# Shaping a minibinder against a Tsukamurella YceI-like protein

Target sequence: MTETRTIDQSSAVLEVHTGVAGRSARLGHRLVLAPGTWRADIGVDGDQPVSIAVTVDARSLEVVSGEGGLTPLSAPERTVATANAQRSLKTKTNPAIEYRSTSVAASENGFRVQGELTICGAVRSCDFALVYEEAEPAPVLATAVPVRQSDFGIKPFSLMMGTLQVADEVTVIARATV

Starting binder sequence: GVKLEDYISEEELEEIKKEYVEGGAKQFVKDVKELIKTANPPLVEFWLLMLDALEEAYIKEYGVSYVLSQ

Modelled complex:
């Protein structure tokens, strides 16, 4: 008998980590973005997860921190970067980012998940590993998933004739208590 | 102080100068104006030094400043 377990922003971590590119990449900040609103529905058969469906309100995505750059990332800079990210993702017309698994299989130290990721109306396969990590008060399942913006038709943010760019590949970080 | 060579090679700077002269000036100046509204002083200094170098190349090519002729 399959039951659904739901997790969301109140009980788990979901973040996007961006890199820097361009002729003067060292001027750029490596950013952490987080959606303010999202949920994951986990189908569970016995103690076995069998499906994962994630919905993210893309309009809630914001820059929460950044490292590097010539100077520390300021609050006004975070506000502008958030607006730029919202514009790049065209969130007014694409308010949802979605993931739906097609398989969840046990592995030695966690699970392997296959499924489809939808961003900006483009659907692409996205497979990743969930790995158990020891933590207090209970273990967590964690993943770090590389995602290329260009695979979804997204042009990475670019400024000053390409001198300052966000790297095409971003890393999606997720962690949830078991 | 801030130095251009710490963040861009001479070859890359020459490429950017060429692109600026060959039609990129409008977008570059627009990007600088937007960035300096929120950037901290060292970053503002960097981009203004860059703009000065690009303007020097533009003046050498056309005999007038792009920025001042707008």
């Amino acid at each position: 008998m399959t039951e659904t377990r739901t997790i969301d922003q109140s009980s788990a971590v979901l973040e996007v980590h961006t890199g820097v590119a361009g002729r003067s990449a060292r001027l750029g900040h490596r950013l952490v973005l987080a959606p303010g609103t999202w949920r994951a529905d986990i189908g569970v058969d016995g103690d076995q997860p069998v499906s994962i469906a994630v919905t993210v309100d893309a309009r809630s995505l914001e820059v929460v921190s950044g490292e590097g750059g010539l100077t520390p990332l300021s609050a006004p800079e975070r506000t502008v970067a958030t607006a730029n990210a919202q514009r790049s993702l065209k969130t007014k017309t694409n308010p949802a980012i979605e993931y739906r698994s097609t398989s969840v299989a046990a592995s030695e130290n966690g699970f392997r998940v296959q499924g489809e990721l939808t961003i900006c109306g483009a659907v692409r396969s996205c497979d990743f590993a969930l790995v158990y990590e020891e933590a207090e008060p209970a273990p967590v399942l964690a993943t770090a998933v590389p995602v290329r913006q260009s695979d979804f038709g997204i042009k990475p943010f670019s400024l000053m004739m390409g001198t300052l760019q966000v790297a095409d590949e971003v890393t999606v970080i997720a962690r949830a208590t078991v | 102080g801030v130095k251009l060579e710490d963040y861009i090679s001479e070859e890359e700077l020459e490429e950017i100068k060429k692109e600026y002269v060959e039609g990129g000036a409008k977008q570059f100046v627009k990007d600088v104006k937007e960035l300096i509204k929120t950037a901290n002083p060292p970053l503002v200094e960097f981009w203004l030094l860059m703009l000065d170098a690009l303007e020097e190349a533009y003046i050498k090519e056309y005999g007038v400043s792009y920025v001042l002729s707008q």

The target is a lipid/polyisoprenoid-binding YceI-like domain-containing protein from Tsukamurella, and the binder is a 70-residue helical miniprotein. The site spans three stretches of the target: an arginine-bearing segment (R23, S24, R26, L27), a methionine-rich loop (L159, M160, M161, T163, L164), and a patch running from loop residues L70 and T71 to helical P76, E77 and V80.

All structures and binding outcomes here are computed, not measured. Each mutant carries edits to the reference, meaning the best binder so far, and is compared with it. The starting binder is the first reference.

## Around the hydrophobic centre

In which direction does E19Q+L35F push predicted binding? Binder E19, in helix 1, forms a salt bridge with target R23 and touches M161, while binder L35, in helix 2, rests on target M160.

Downward. Q19 keeps M161 but loses the salt bridge, and F35 reaches target L159, M160 and L164. The wider hydrophobic contact may not repay the lost charge pair.

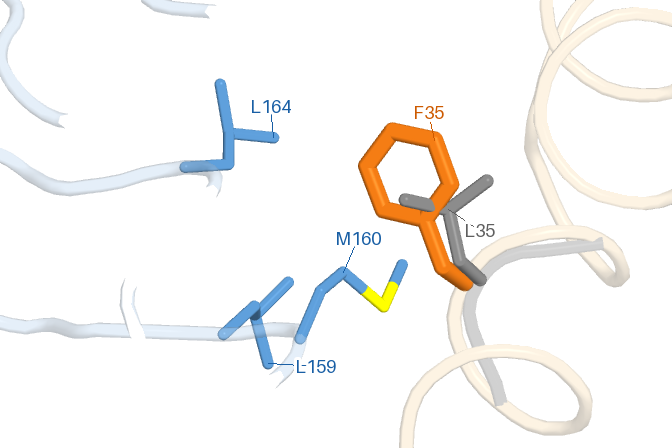
L35F beside target L159, M160 and L164, with the old side chain gray, the new one orange and target residues blue. In every panel, a dashed line is a polar contact in that particular model; the discussion ignores those that don't recur across predictions.

Would L43V+F46R leave modelled binding unaffected? In binder helix 3, L43 lies against target L70 and F46 against target L27.

No, it drops sharply. No reliable bound structure emerges, so the new contacts are unknown. Placing a charge beside leucine and shortening a nearby side chain could each spoil the packing.

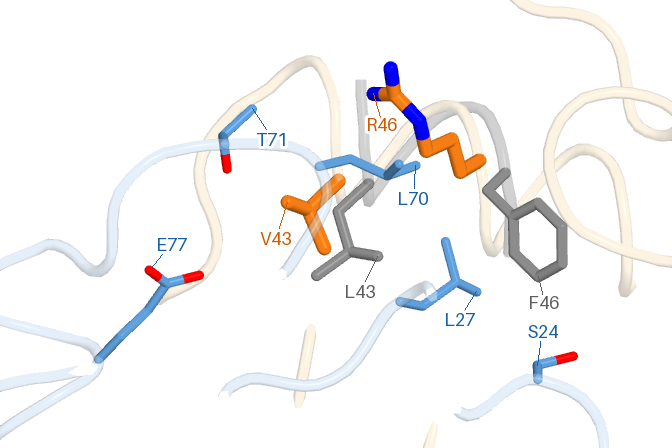
F46R and L43V with target S24, L27, L70, T71 and E77.

Is N40I+W47N expected to bind better or worse? Binder loop residue N40 hydrogen-bonds to target T71, and W47 in helix 3 spans target L27, M160, T163 and L164.

Far worse, and the binder cannot be placed with confidence. Isoleucine's side chain cannot hydrogen-bond, and asparagine cannot fill a tryptophan's space, so either edit may be responsible.

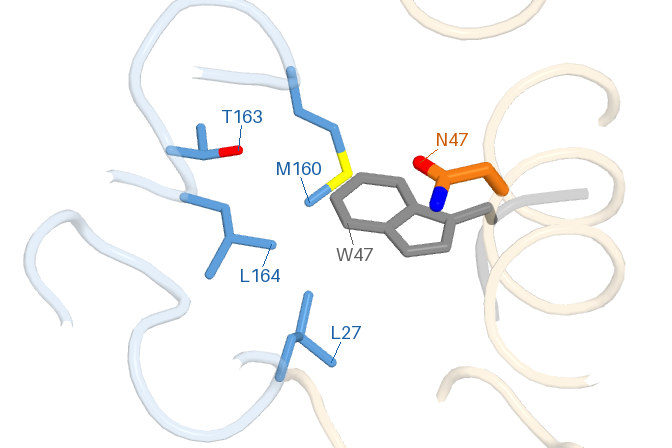
W47N among target L27, M160, T163 and L164.

## Helix 1 and target R23

How does E12Y+Y20W affect the computed favourability of binding? Binder E12 lies against target R23, and binder Y20 only grazes target M161.

It falls steeply, leaving no dependable model of the complex. Lost negative charge near the arginine and added bulk are both plausible causes.

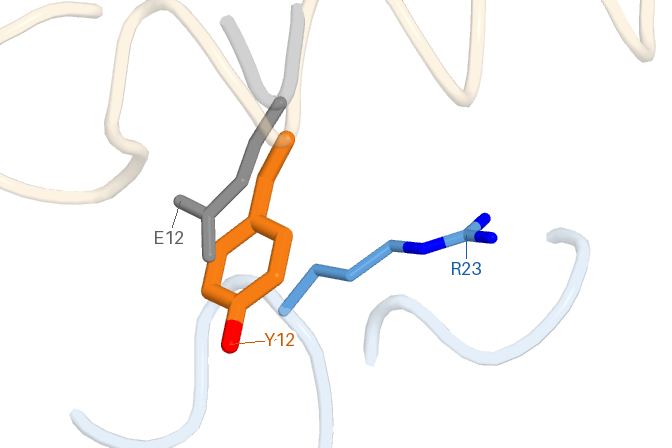
E12Y next to target R23.

Suppose E19F+Y20E is introduced: what happens to predicted binding? Binder E19 pairs with target R23 and touches M161, which binder Y20 brushes.

It decreases greatly, and the binding geometry becomes uncertain. A glutamate one position along apparently cannot stand in for E19, and may sit poorly beside methionine.

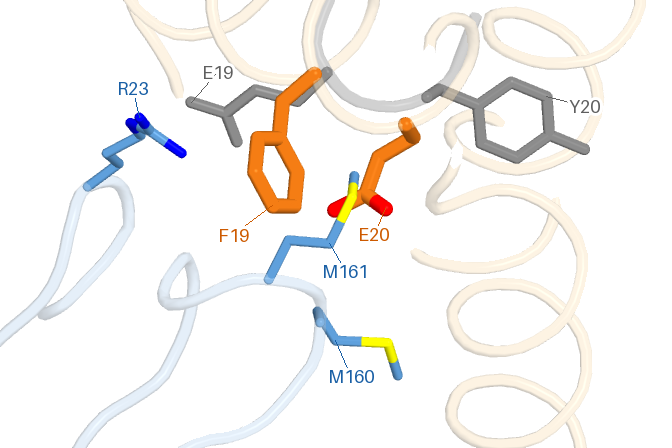
E19F and Y20E near target R23, M160 and M161, with the mutant overlaid on the reference's pose.

## The methionine loop and its neighbours

How does D31H+L43I stack up against the reference? Binder D31 touches target L159 and M160 and hydrogen-bonds to the M160 backbone, while binder L43 meets target L70.

Far behind in predicted binding, with no trustworthy pose. Histidine may fail to reproduce the backbone bond, or the β-branched isoleucine may fit poorly.

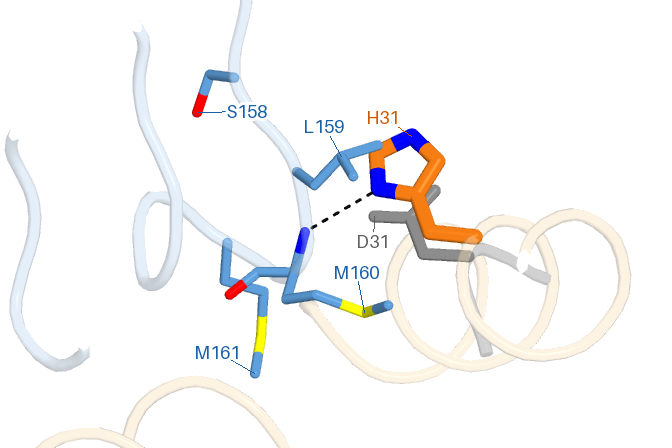
D31H beside target S158, L159, M160 and M161.

Which way does F28W move modelled binding? Binder F28, in helix 2, nestles against target M160 and M161.

Strongly downward. W28 touches target M160 and T163, leaving M161 to binder Q27. Binder D6 and Y7 lose their backbone hydrogen bonds, and I16 loses target T163, suggesting that the larger ring shifts the whole binder.

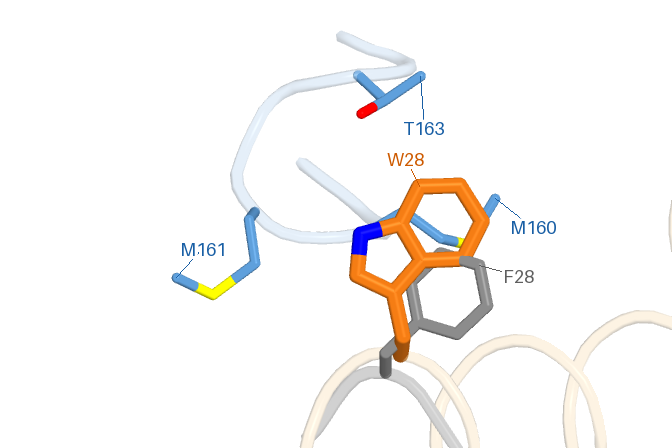
F28W with target M160, M161 and T163.

Is predicted binding unchanged by I8L+W47Y? Binder I8 skims target R23 and S24, while binder W47 contacts target L27, M160, T163 and L164.

No, it drops. L8 sits more fully against R23 and S24, but Y47 retains only M160, and among other shifts binder N40 loses its bond to target T71. The smaller ring probably bridges the target's segments less well, though its effect is not isolated.

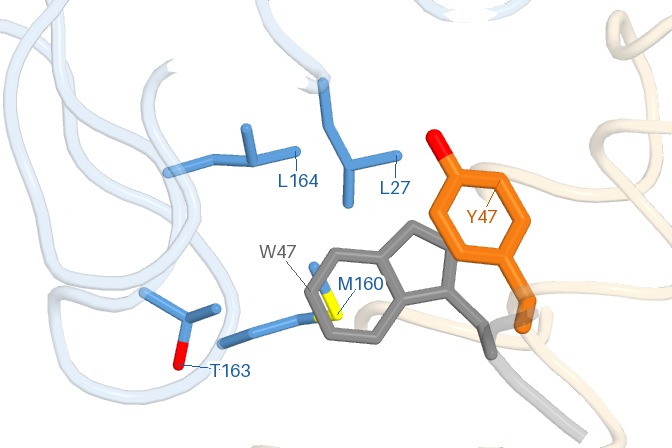
W47Y among target L27, M160, T163 and L164.

## The arginine segment and adjoining contacts

Is E19R expected to bind more or less tightly? It replaces the binder glutamate that pairs with target R23 and leans on M161.

Much less tightly, and no convincing complex is found. An attraction to R23 likely becomes a repulsion, which fits the setbacks of both earlier mutants lacking this acid.

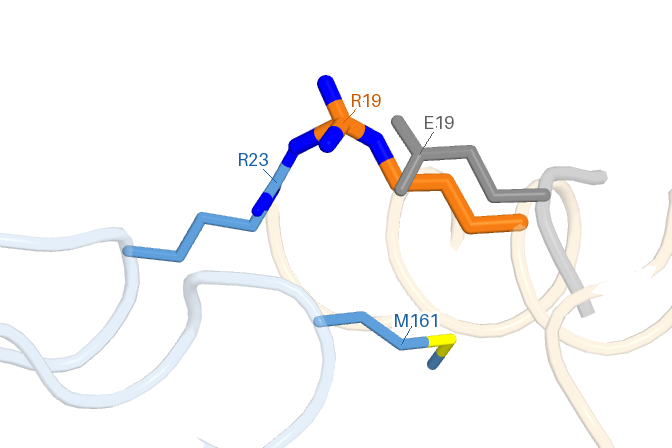
E19R beside target R23 and M161.

What does Y7F+F28I do to the computed favourability of binding? Binder Y7 makes a backbone hydrogen bond with target S24 and touches R26, L27 and L70. Binder F28 covers target M160 and M161.

It goes far down. I28 keeps both methionines, but F7 packs only against L70 and takes over the backbone bond to R26 from binder D6. The binder's E19 salt bridge also disappears. Either edit may have reseated the binder.

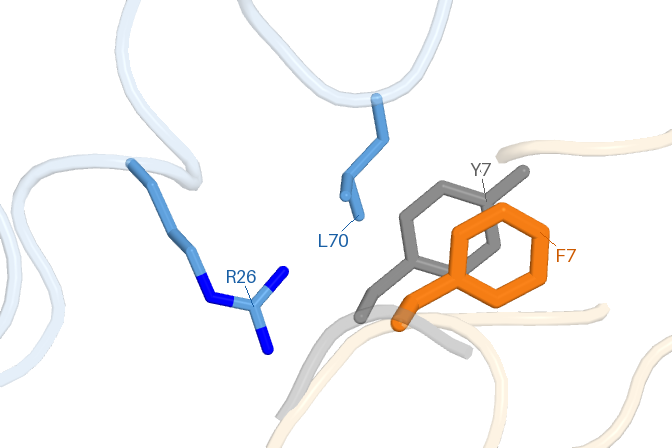
Y7F near target R26 and L70, with the reference binder overlaid on the mutant's pose.

If I8V+V32K goes in, what happens to modelled binding? Binder I8 lightly touches target R23 and S24, and binder V32 sits against target M160.

It decreases. V8 only grazes S24, and K32 finds no lasting partner. Despite gains elsewhere, binder I16, E19 and D31 lose packing against the methionine loop, suggesting that lysine suits this greasy surface poorly.

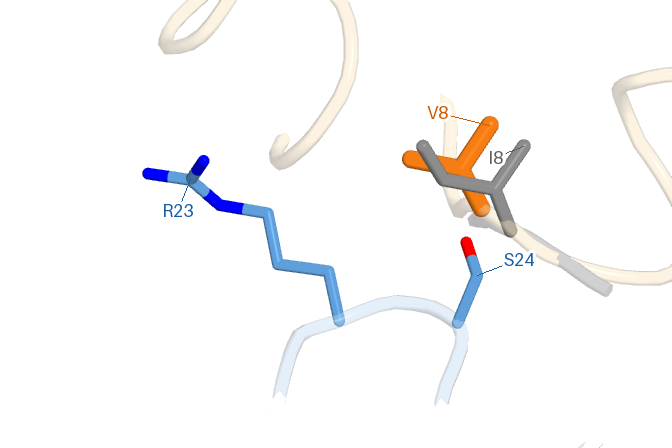
I8V beside target R23 and S24.

Where does Y7I stand against the reference? The binder's tyrosine lies across target R26, L27 and L70, with a backbone bond to S24.

Far behind in predicted binding, without a credible bound arrangement. A compact, branched side chain probably cannot cover the surface that tyrosine does.

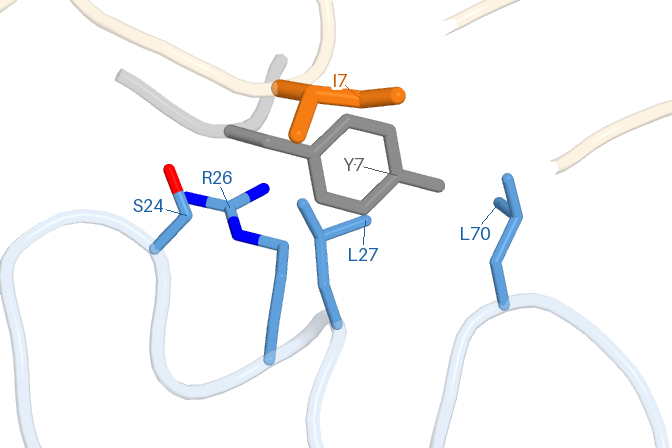
Y7I with target S24, R26, L27 and L70.

## From the methionines to the polar rim

In which direction does F28Y send predicted binding? It adds a hydroxyl to the binder ring that meets target M160 and M161.

Sharply downward. Y28 keeps only M160, binder W47 loses target T163, and binder N40 loses its bond to target T71. As with tryptophan, the site seems intolerant of extra size or polarity.

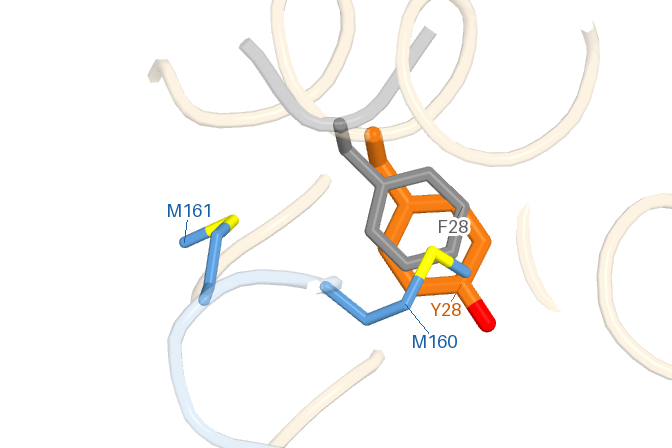
F28Y against target M160 and M161.

Would E12D+N40S leave computed binding as it is? Binder E12 touches target R23, and binder N40 touches and hydrogen-bonds to target T71.

No, it rises, and this mutant becomes the reference. Both shorter side chains keep their partners, while binder L43 gains target L27 and binder P42 loses target L70. These small shifts do not clearly explain the gain, and neither edit can be credited alone.

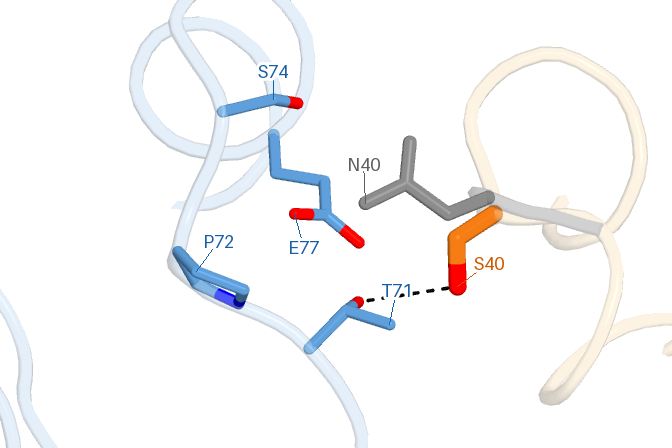
N40S near target T71, P72, S74 and E77.

Is D31A+T38D expected to bind better or worse than this new reference? Binder D31 contacts target L159 and M160 and bonds to the latter's backbone, while binder T38 rests on target P76.

Far worse. A31 keeps only the packing against M160, and D38 makes no stable contact. Losing the backbone bond is a likely cost, though an acid near target E77 could also contribute.

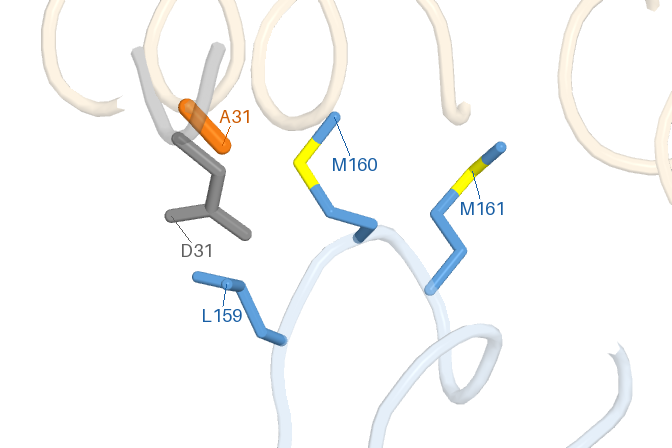
D31A beside target L159, M160 and M161.

How does I16N affect the predicted favourability of binding? Binder I16, in helix 1, lies against target R23 and T163.

It goes up, and the edit joins the reference. N16 hydrogen-bonds to both residues and touches target M161, although binder E15 loses its salt bridge to R23. An amide probably suits these polar neighbours better than a hydrocarbon does.

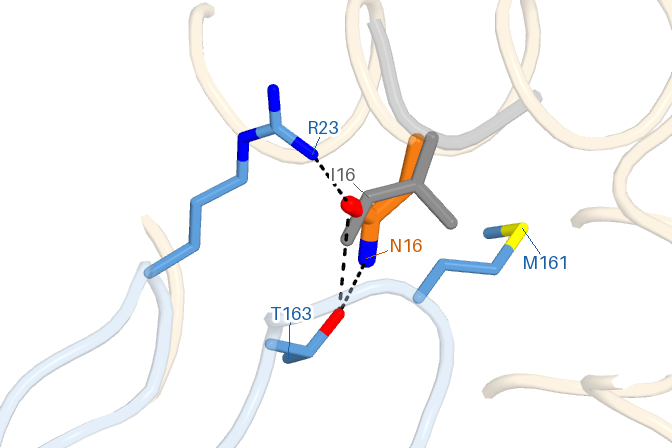
I16N with target R23, M161 and T163.

## The whole interface

The best design carries E12D+I16N+N40S and is predicted to bind far better than the start, with a confidently modelled interface.

Its sequence: GVKLEDYISEEDLEENKKEYVEGGAKQFVKDVKELIKTASPPLVEFWLLMLDALEEAYIKEYGVSYVLSQ

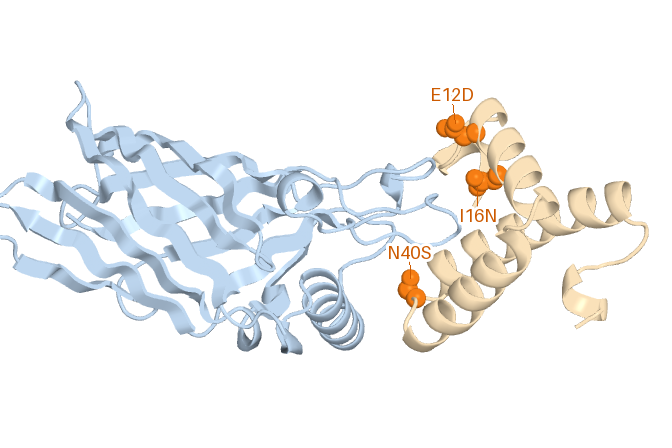
The final complex, with the target pale blue, the binder pale orange and side chains that differ from the start as orange spheres.

The predictions favor a hydrophobic centre with closely fitted aromatic rings: binder F28 on target M160 and M161, binder W47 linking target L27 to the methionine loop, and binder Y7 across target R26, L27 and L70. The binder's nonpolar V32, L35, L43 and F46 complete the packing.

Around that centre, they favor matched polar groups on the binder: acidic D12 and E19 at target R23, N16 bonding to target R23 and T163, D31 at the target's M160 backbone, and a small S40 at target T71.

Single edits argue against enlarging binder F28, swapping Y7 for isoleucine or reversing the charge of E19. Paired edits suggest, less certainly, that it is best to avoid shrinking W47, replacing D31 or adding charge at binder positions 32, 38 and 46.